# Antibody swaps against PRTRC system protein C

The target is PRTRC system protein C from Halieaceae: MAKQLQRVFVAGRLRIEDEHPRLDAEAAWKRMSSRYPHLRRAIVHDGTVRGGVLEIPLETPPAKTNG

The starting antibody Fv, with heavy (HC) and light (LC) chains each numbered sequentially: VH: QVQLQQSGAELVKPGASVKISCKASGYTSTAFYINWVKQRPGKGLEWIGQILLYDGSTNYNGKFKGKATLTADKSSSTAYMQFSSLTSEDSAVYFCARQNLSSPYLFTYWGQGTTLTVSS VL: DIQMTQTTSSLSASLGDRVSISCRASQDIKKDLNWYQQKPDGTVKLLIHYADILRSGVPSRFSGSGFGTDYSLTITNLEQEDIATYFCQQYESDSYTFGAGTKLEIK

Predicted starting complex, target first:
Amino acid sequence: MAKQLQRVFVAGRLRIEDEHPRLDAEAAWKRMSSRYPHLRRAIVHDGTVRGGVLEIPLETPPAKTNG
Amino acid sequence: QVQLQQSGAELVKPGASVKISCKASGYTSTAFYINWVKQRPGKGLEWIGQILLYDGSTNYNGKFKGKATLTADKSSSTAYMQFSSLTSEDSAVYFCARQNLSSPYLFTYWGQGTTLTVSS
Amino acid sequence: DIQMTQTTSSLSASLGDRVSISCRASQDIKKDLNWYQQKPDGTVKLLIHYADILRSGVPSRFSGSGFGTDYSLTITNLEQEDIATYFCQQYESDSYTFGAGTKLEIK
């Protein structure tokens, strides 16, 4: 059995525990993203092990701020 | 771009040992497993085992315990599989495949395969 | 070990056809199932994970379905590049197992 670390999605100071451990991280985030509209389009990066958990960065594209 | 480069084909005699390598490139993390898979014609695919580059931990298919030994060099991102006491049953193509901890059940990238021929 | 059965070892179809490849598990695997494609040159590619989630970069004419013990891979609008052997693989248990493969030929 492969080692399973708890996955945590990270966006700035926001930490969101994974709810779909049987999916790859991108698919897991897609299913969770409806509850986080500002992160719906976030890029899901490869995780880094920190403190015994797998931290998975979410990167948002720059928002258009003027019209 | 992630690539897995395996060592070349091997022709060996029964009773010998062989060591096959799998070098991962285009990826700077060590948070992944290298899995090894055996393919014989008409026999499909058999999972041999895996090694985590991060800490060297291994899991084996019980069928291959005592037959295969998995090691890794973290600094070069290279995994090795060594067979001992080879027989004709060991003639096969052997693949390595990467399994990222972010996607812990997926073999997302595969090497080109290494053909092992055990012949008297 | 969980046995994965692909009853069809080979099938032949025409360009543009729709085909389905079956995979059955010896017990409930709870959609913990991947599909792989092996081209004639030996190269292997992951197509689908968790029974029905298509990998990025895989053409949308590929799809997966199933639950419990019965799963299938469907290919629509067959193209020449789809000549390959297709394997299912379960990951519900501690020891991964694969089906024997279904070879697809295009006449």

All structures and binding changes here are computed predictions, with no measurement to confirm them.

## HC P104G

HC P104, in CDR-H3, only grazes target A2, R7, P21 and L23. What does glycine do here?

Result: The mutant is a better predicted binder and becomes the parent sequence. G104 merely brushes target Q4 and R7, but LC H49 gains a hydrogen bond to the target D24 backbone and LC Y91 packs against target R22, while some HC contacts lapse. Removing proline's rigid ring probably lets the loop settle differently.

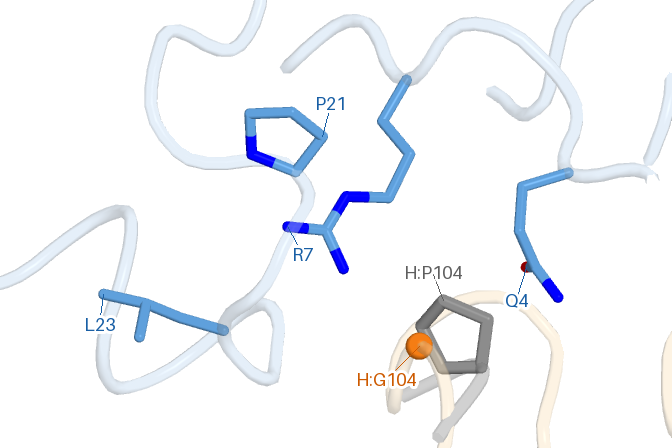
HC P104G near target Q4, R7, P21 and L23, with the old side chain gray, the new one orange and target residues blue. In every panel, a dashed line is a polar contact in that particular model; the text follows the consensus of the predictions, so the two can differ.

## HC S102T/LC D32N

HC S102 bonds through its backbone to target R7 and A25, hydrogen-bonds to D46 and touches I56. LC D32, in CDR-L1, forms a salt bridge with target R22. How does this pair of swaps fare?

Result: Predicted affinity is much higher, and both swaps join the parent sequence. T102 keeps serine's contacts, packs on target D46 and bonds to the G47 backbone. N32 rests against target R22 without the salt bridge. Threonine's extra methyl may improve the fit, but neither swap is tested alone.

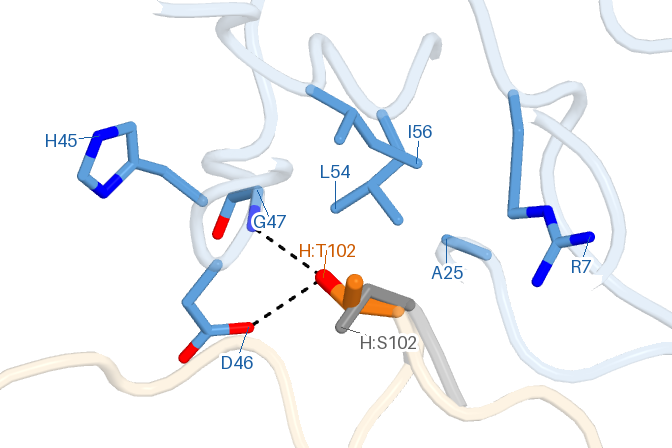
HC S102T among target R7, A25, D46, G47 and I56.

## HC Y105F

HC Y105, in CDR-H3, lies against target Q4 and R22 and hydrogen-bonds to Q4. Does its hydroxyl matter?

Result: The swap is predicted to be harmless but brings no gain, so the parent sequence stays. F105 loses the hydrogen bond yet packs on both residues, suggesting that the ring is the useful part.

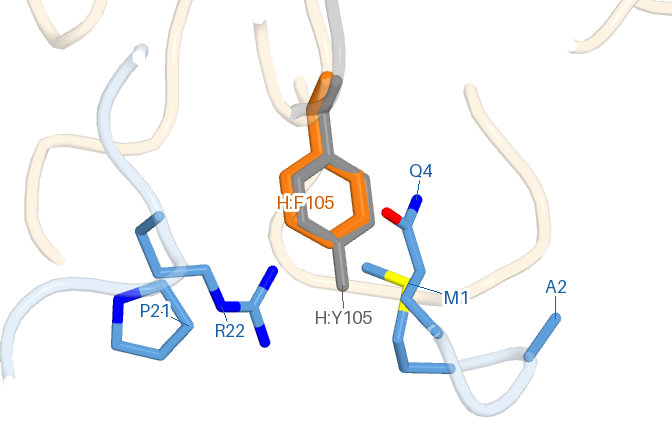
HC Y105F beside target Q4 and R22.

## HC S103Y/HC Y105S

HC S103 hydrogen-bonds to target D24, while HC Y105 covers target Q4 and R22. What if serine and tyrosine trade places?

Result: This mutant is a far poorer predicted binder. Y103 packs on target D24 and bonds to D46, but S105 hardly reaches R22, and HC N100 loses its bond to target D46. Crowding at 103, the missing ring at 105, or both could be responsible.

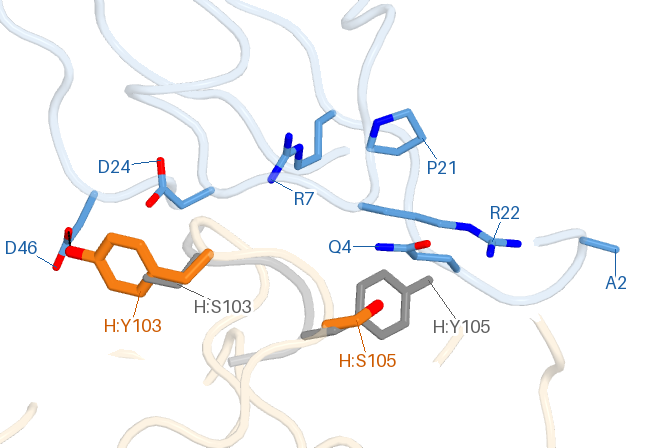
HC S103Y/HC Y105S with target Q4, R22, D24 and D46.

## HC Y27R/HC S103Y

HC Y27, in CDR-H1, packs against and hydrogen-bonds to target D46, and HC S103 bonds to target D24. What follows from arginine and tyrosine at these positions?

Result: The pair is expected to reduce affinity sharply. R27 finds no lasting partner. Y103 contacts target D24 and D46, while HC T102 loses its D46 bond and LC H49 its D24 bond. Both mutants carrying Y103 fare badly, hinting that its bulk disturbs neighbouring contacts.

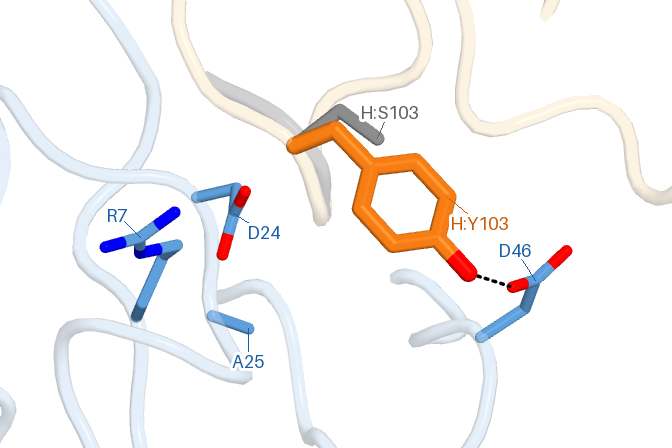
HC S103Y near target R7, D24, A25 and D46.

## HC T102S/LC N32Y

HC T102 contacts target R7, A25, D46, G47 and I56, and LC N32 leans on target R22. How does a smaller residue at 102 combine with a larger one at 32?

Result: Predicted affinity is lower. Y32 reaches target L23 as well as R22, but S102 holds only its backbone bond to A25, and neighbouring bonds to target D24 and D46 disappear. This fits a role for threonine's methyl, though Y32 may share the blame.

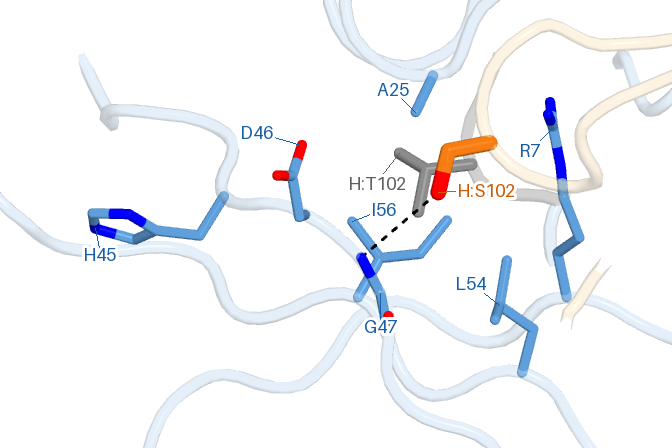
HC T102S among target R7, A25, D46, G47 and I56.

## LC E92Q

LC E92, in CDR-L3, makes only glancing contact with target R22. What happens when its charge is removed?

Result: Predicted affinity is essentially unchanged, and the swap is not kept. Q92 is just as peripheral. With no salt bridge to lose, the charge probably contributes little.

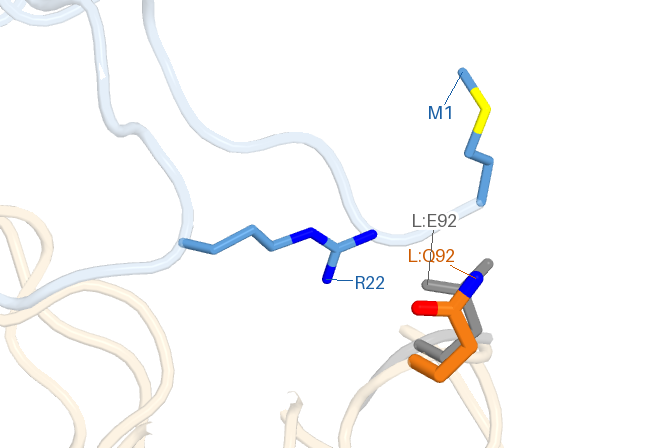
LC E92Q near target M1 and R22.

## HC Y27R/LC Y91F

HC Y27 bonds to target D46. LC Y91, in CDR-L3, packs on target R22, bonds to it through its own backbone and also bonds to the R22 backbone. What does replacing both tyrosines do?

Result: Together the swaps are predicted to be harmless, with no advantage over the parent sequence, which stays. R27 now forms a salt bridge with target D46, although HC N100 loses its bond there. F91 keeps the packing and its own backbone bond, so the hydroxyl looks dispensable. The tolerance of R27 here also points to Y103 as the likelier problem in HC Y27R/HC S103Y.

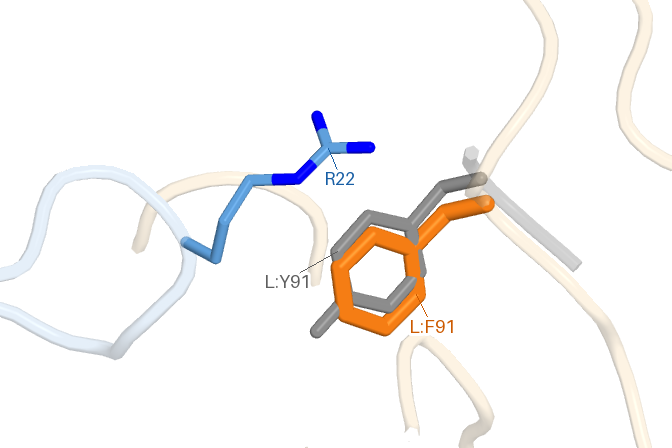
LC Y91F beside target R22.

## HC T102Y

HC T102 sits among target R7, A25, D46, G47 and I56. How does tyrosine, which also carries a hydroxyl, compare?

Result: The swap is predicted to be very harmful. No reliable bound arrangement emerges, so the new contacts are unknown. The ring is plausibly too large for a site that accommodates serine or threonine.

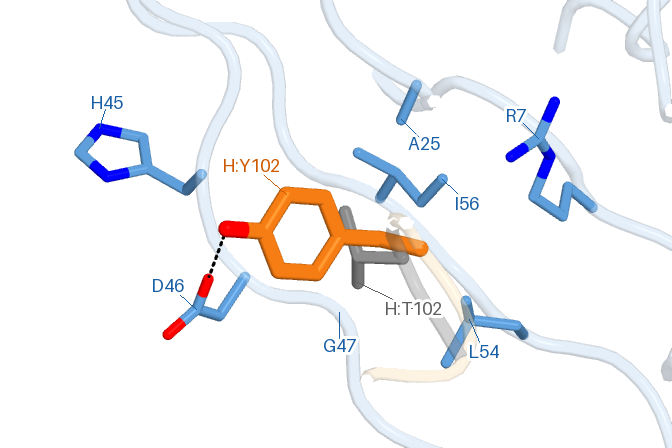
HC T102Y with target R7, A25, D46, G47 and I56.

## HC G104V/LC Y91F

HC G104 skims target Q4 and R7, and LC Y91 packs against and bonds to target R22. What is the effect of valine and phenylalanine here?

Result: The mutant is a much poorer predicted binder. V104 makes little contact, F91 stops packing on target R22, and HC Y27 and HC L101 let go of target D46 and L5, respectively. Since F91 is tolerated alongside R27, valine is the likelier cause. Like proline, it may restrict a loop that needs glycine's freedom.

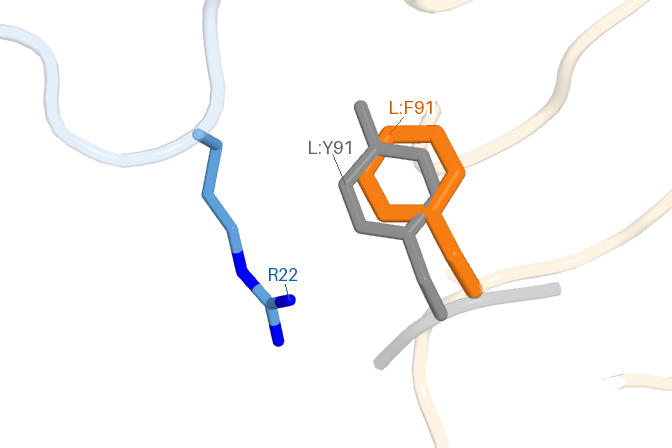
LC Y91F next to target R22.

## LC Y50L

LC Y50, in CDR-L2, packs against target L23. How does leucine serve at this hydrophobic contact?

Result: The swap is expected to reduce affinity. L50 still touches target L23, but HC S103 and the framework residue LC H49 lose their hold on target D24. The broad ring may help position this stretch of target loop.

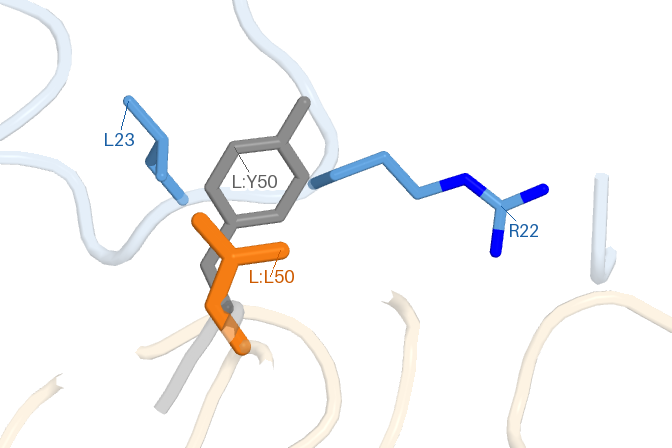
LC Y50L beside target R22 and L23.

## HC Y54N/HC Q99E

HC Y54, in CDR-H2, rests on target V49, whereas HC Q99, in CDR-H3, has no stable target contact. What do an amide and an acid do in their places?

Result: Predicted affinity is far lower. Neither new residue holds the target, and HC Y27 and HC L101 lose target D46 and L5, respectively. Uncovering the hydrophobic V49 may be costly, or the new charge may unsettle CDR-H3; this mutant cannot separate the two.

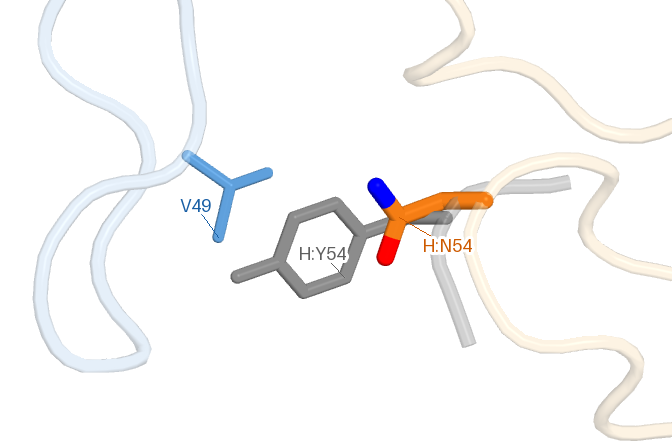
HC Y54N near target V49.

## HC Y27W/HC N100K

HC Y27 and the CDR-H3 residue HC N100 both hydrogen-bond to target D46. How do tryptophan and a positively charged lysine fare beside this acid?

Result: The pair is predicted to be harmful. W27 makes no persistent contact, and K100 only brushes target D46, forming no salt bridge. Losing both partners' bonds probably matters, and opposite charge seems of little use without suitable geometry.

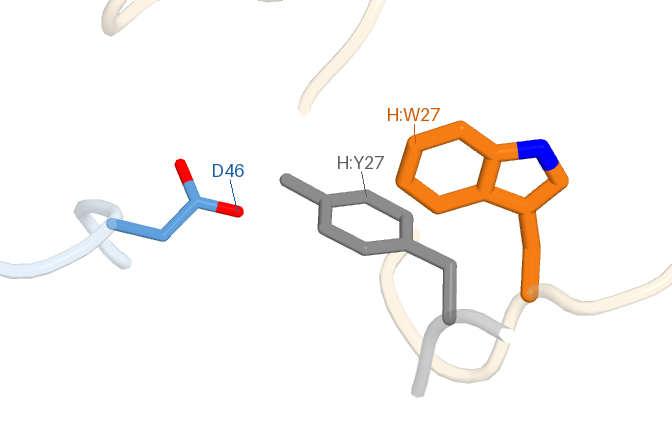
HC Y27W near target D46.

## LC D94Y

LC D94, in CDR-L3, touches target M1. What does an aromatic side chain change?

Result: Predicted affinity stays about level, and the parent sequence is retained. Y94 keeps the M1 contact and also packs on and bonds to target R22, while HC L101 loses target L5. The gains and the loss may cancel.

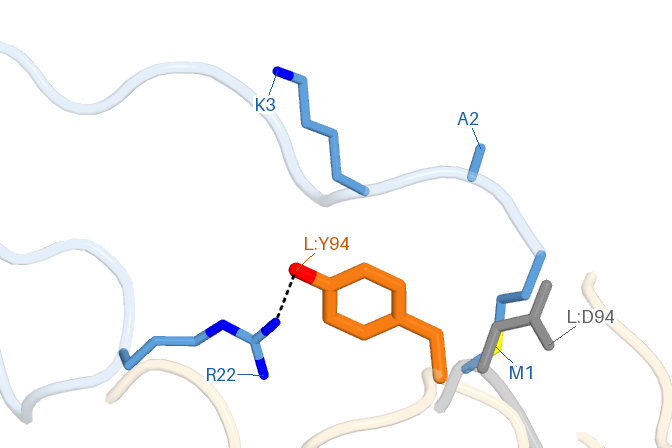
LC D94Y with target M1, A2, K3 and R22.

## HC L52F

HC L52, in CDR-H2, has no lasting target contact in the parent sequence. What difference does phenylalanine make?

Result: The swap is predicted to be harmless, without benefit, and is not adopted. F52 also stays clear of the target. Elsewhere, HC D55 gains a salt bridge with target K3 and HC Y27 loses target D46, which suggests that the Y27 contact is replaceable.

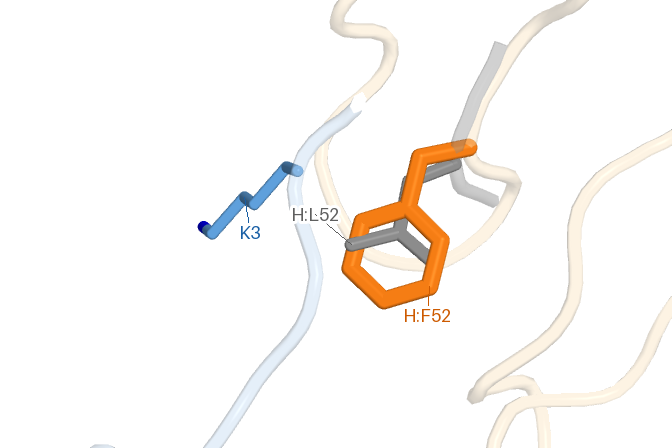
HC L52F near target K3.

## HC L101I

HC L101, in CDR-H3, packs against target L5 and L54. What happens with its isomer, isoleucine?

Result: This swap is expected to reduce affinity greatly. I101 keeps target L54 but misses L5, while HC Y54 loses target V49 and HC T102 its bond to target D46. Branching closer to the backbone probably spoils the fit of this loop, despite the similar hydrophobicity.

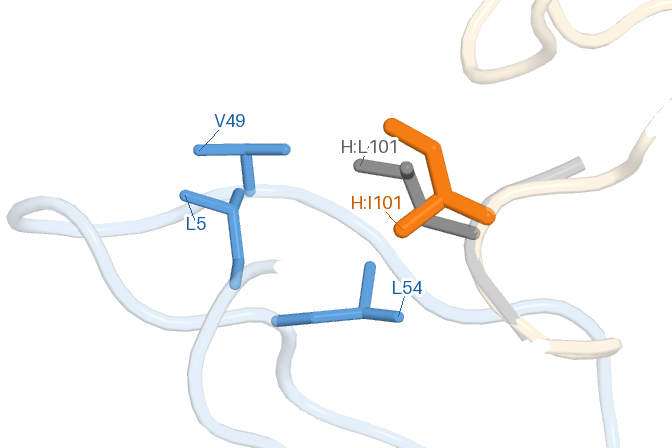
HC L101I among target L5, V49 and L54.

## LC Y50T/LC Y96D

LC Y50 lies against target L23, while LC Y96, in CDR-L3, has no regular target contact. What comes of making both small and polar?

Result: The mutant is a far poorer predicted binder. Neither new residue engages the target, and HC S103 loses its bond to target D24, as it does with L50. Losing the ring at 50 probably hurts again, but the contacts do not reveal what D96 contributes.

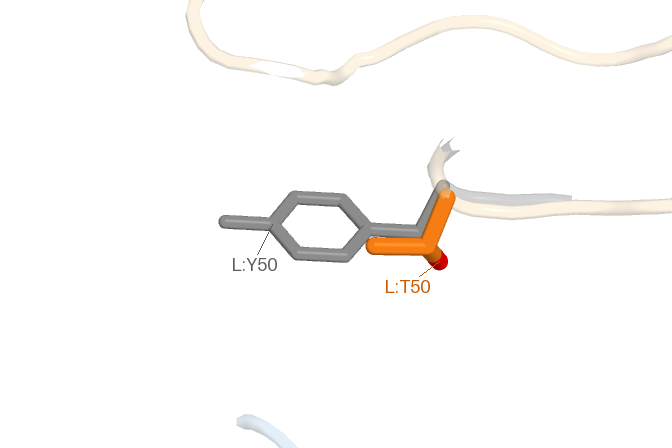
LC Y50T, with the old binder overlaid on the new pose and no target residue close enough to draw.

## The resulting design

The best design is HC S102T/HC P104G/LC D32N. It is a much better predicted binder than the starting antibody, although its modelled interface is only moderately certain.

Its sequence: VH: QVQLQQSGAELVKPGASVKISCKASGYTSTAFYINWVKQRPGKGLEWIGQILLYDGSTNYNGKFKGKATLTADKSSSTAYMQFSSLTSEDSAVYFCARQNLTSGYLFTYWGQGTTLTVSS VL: DIQMTQTTSSLSASLGDRVSISCRASQDIKKNLNWYQQKPDGTVKLLIHYADILRSGVPSRFSGSGFGTDYSLTITNLEQEDIATYFCQQYESDSYTFGAGTKLEIK

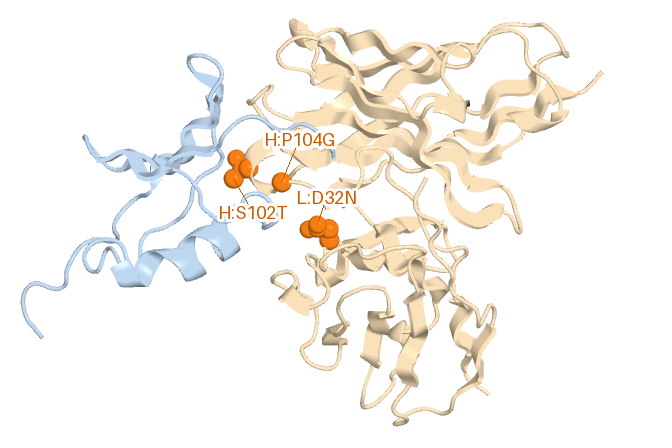
The whole final complex, with the target pale blue, the binder pale orange and side chains that differ from the start as orange spheres.

## What this target wants from a binder

The predictions favor a closely fitted CDR-H3. That means leucine at HC 101 against target L5 and L54, and threonine at HC 102, bonding to target R7, A25, D46 and G47 and touching I56. They also favor a small polar residue at HC 103 for target D24, glycine at HC 104, and an aromatic ring at HC 105 over target Q4 and R22. HC N100 adds a hydrogen bond to target D46.

Around this core, the predictions favor tyrosine at LC 50 against target L23, with LC H49 beside D24, and probably tyrosine at HC 54 against target V49. Target R22 appears well served by an aromatic ring at LC 91 and neutral asparagine at LC 32, with no salt bridge required. HC 52, LC 92 and LC 94 tolerate the swaps tried.

The changes to avoid are tyrosine at HC 102, isoleucine at HC 101 and loss of the ring at LC 50. Tyrosine at HC 103 and valine at HC 104 also look unfavorable, though each appears only in paired swaps. Overall, predicted affinity seems to depend more on side-chain shape and loop fit than on added bulk or charge.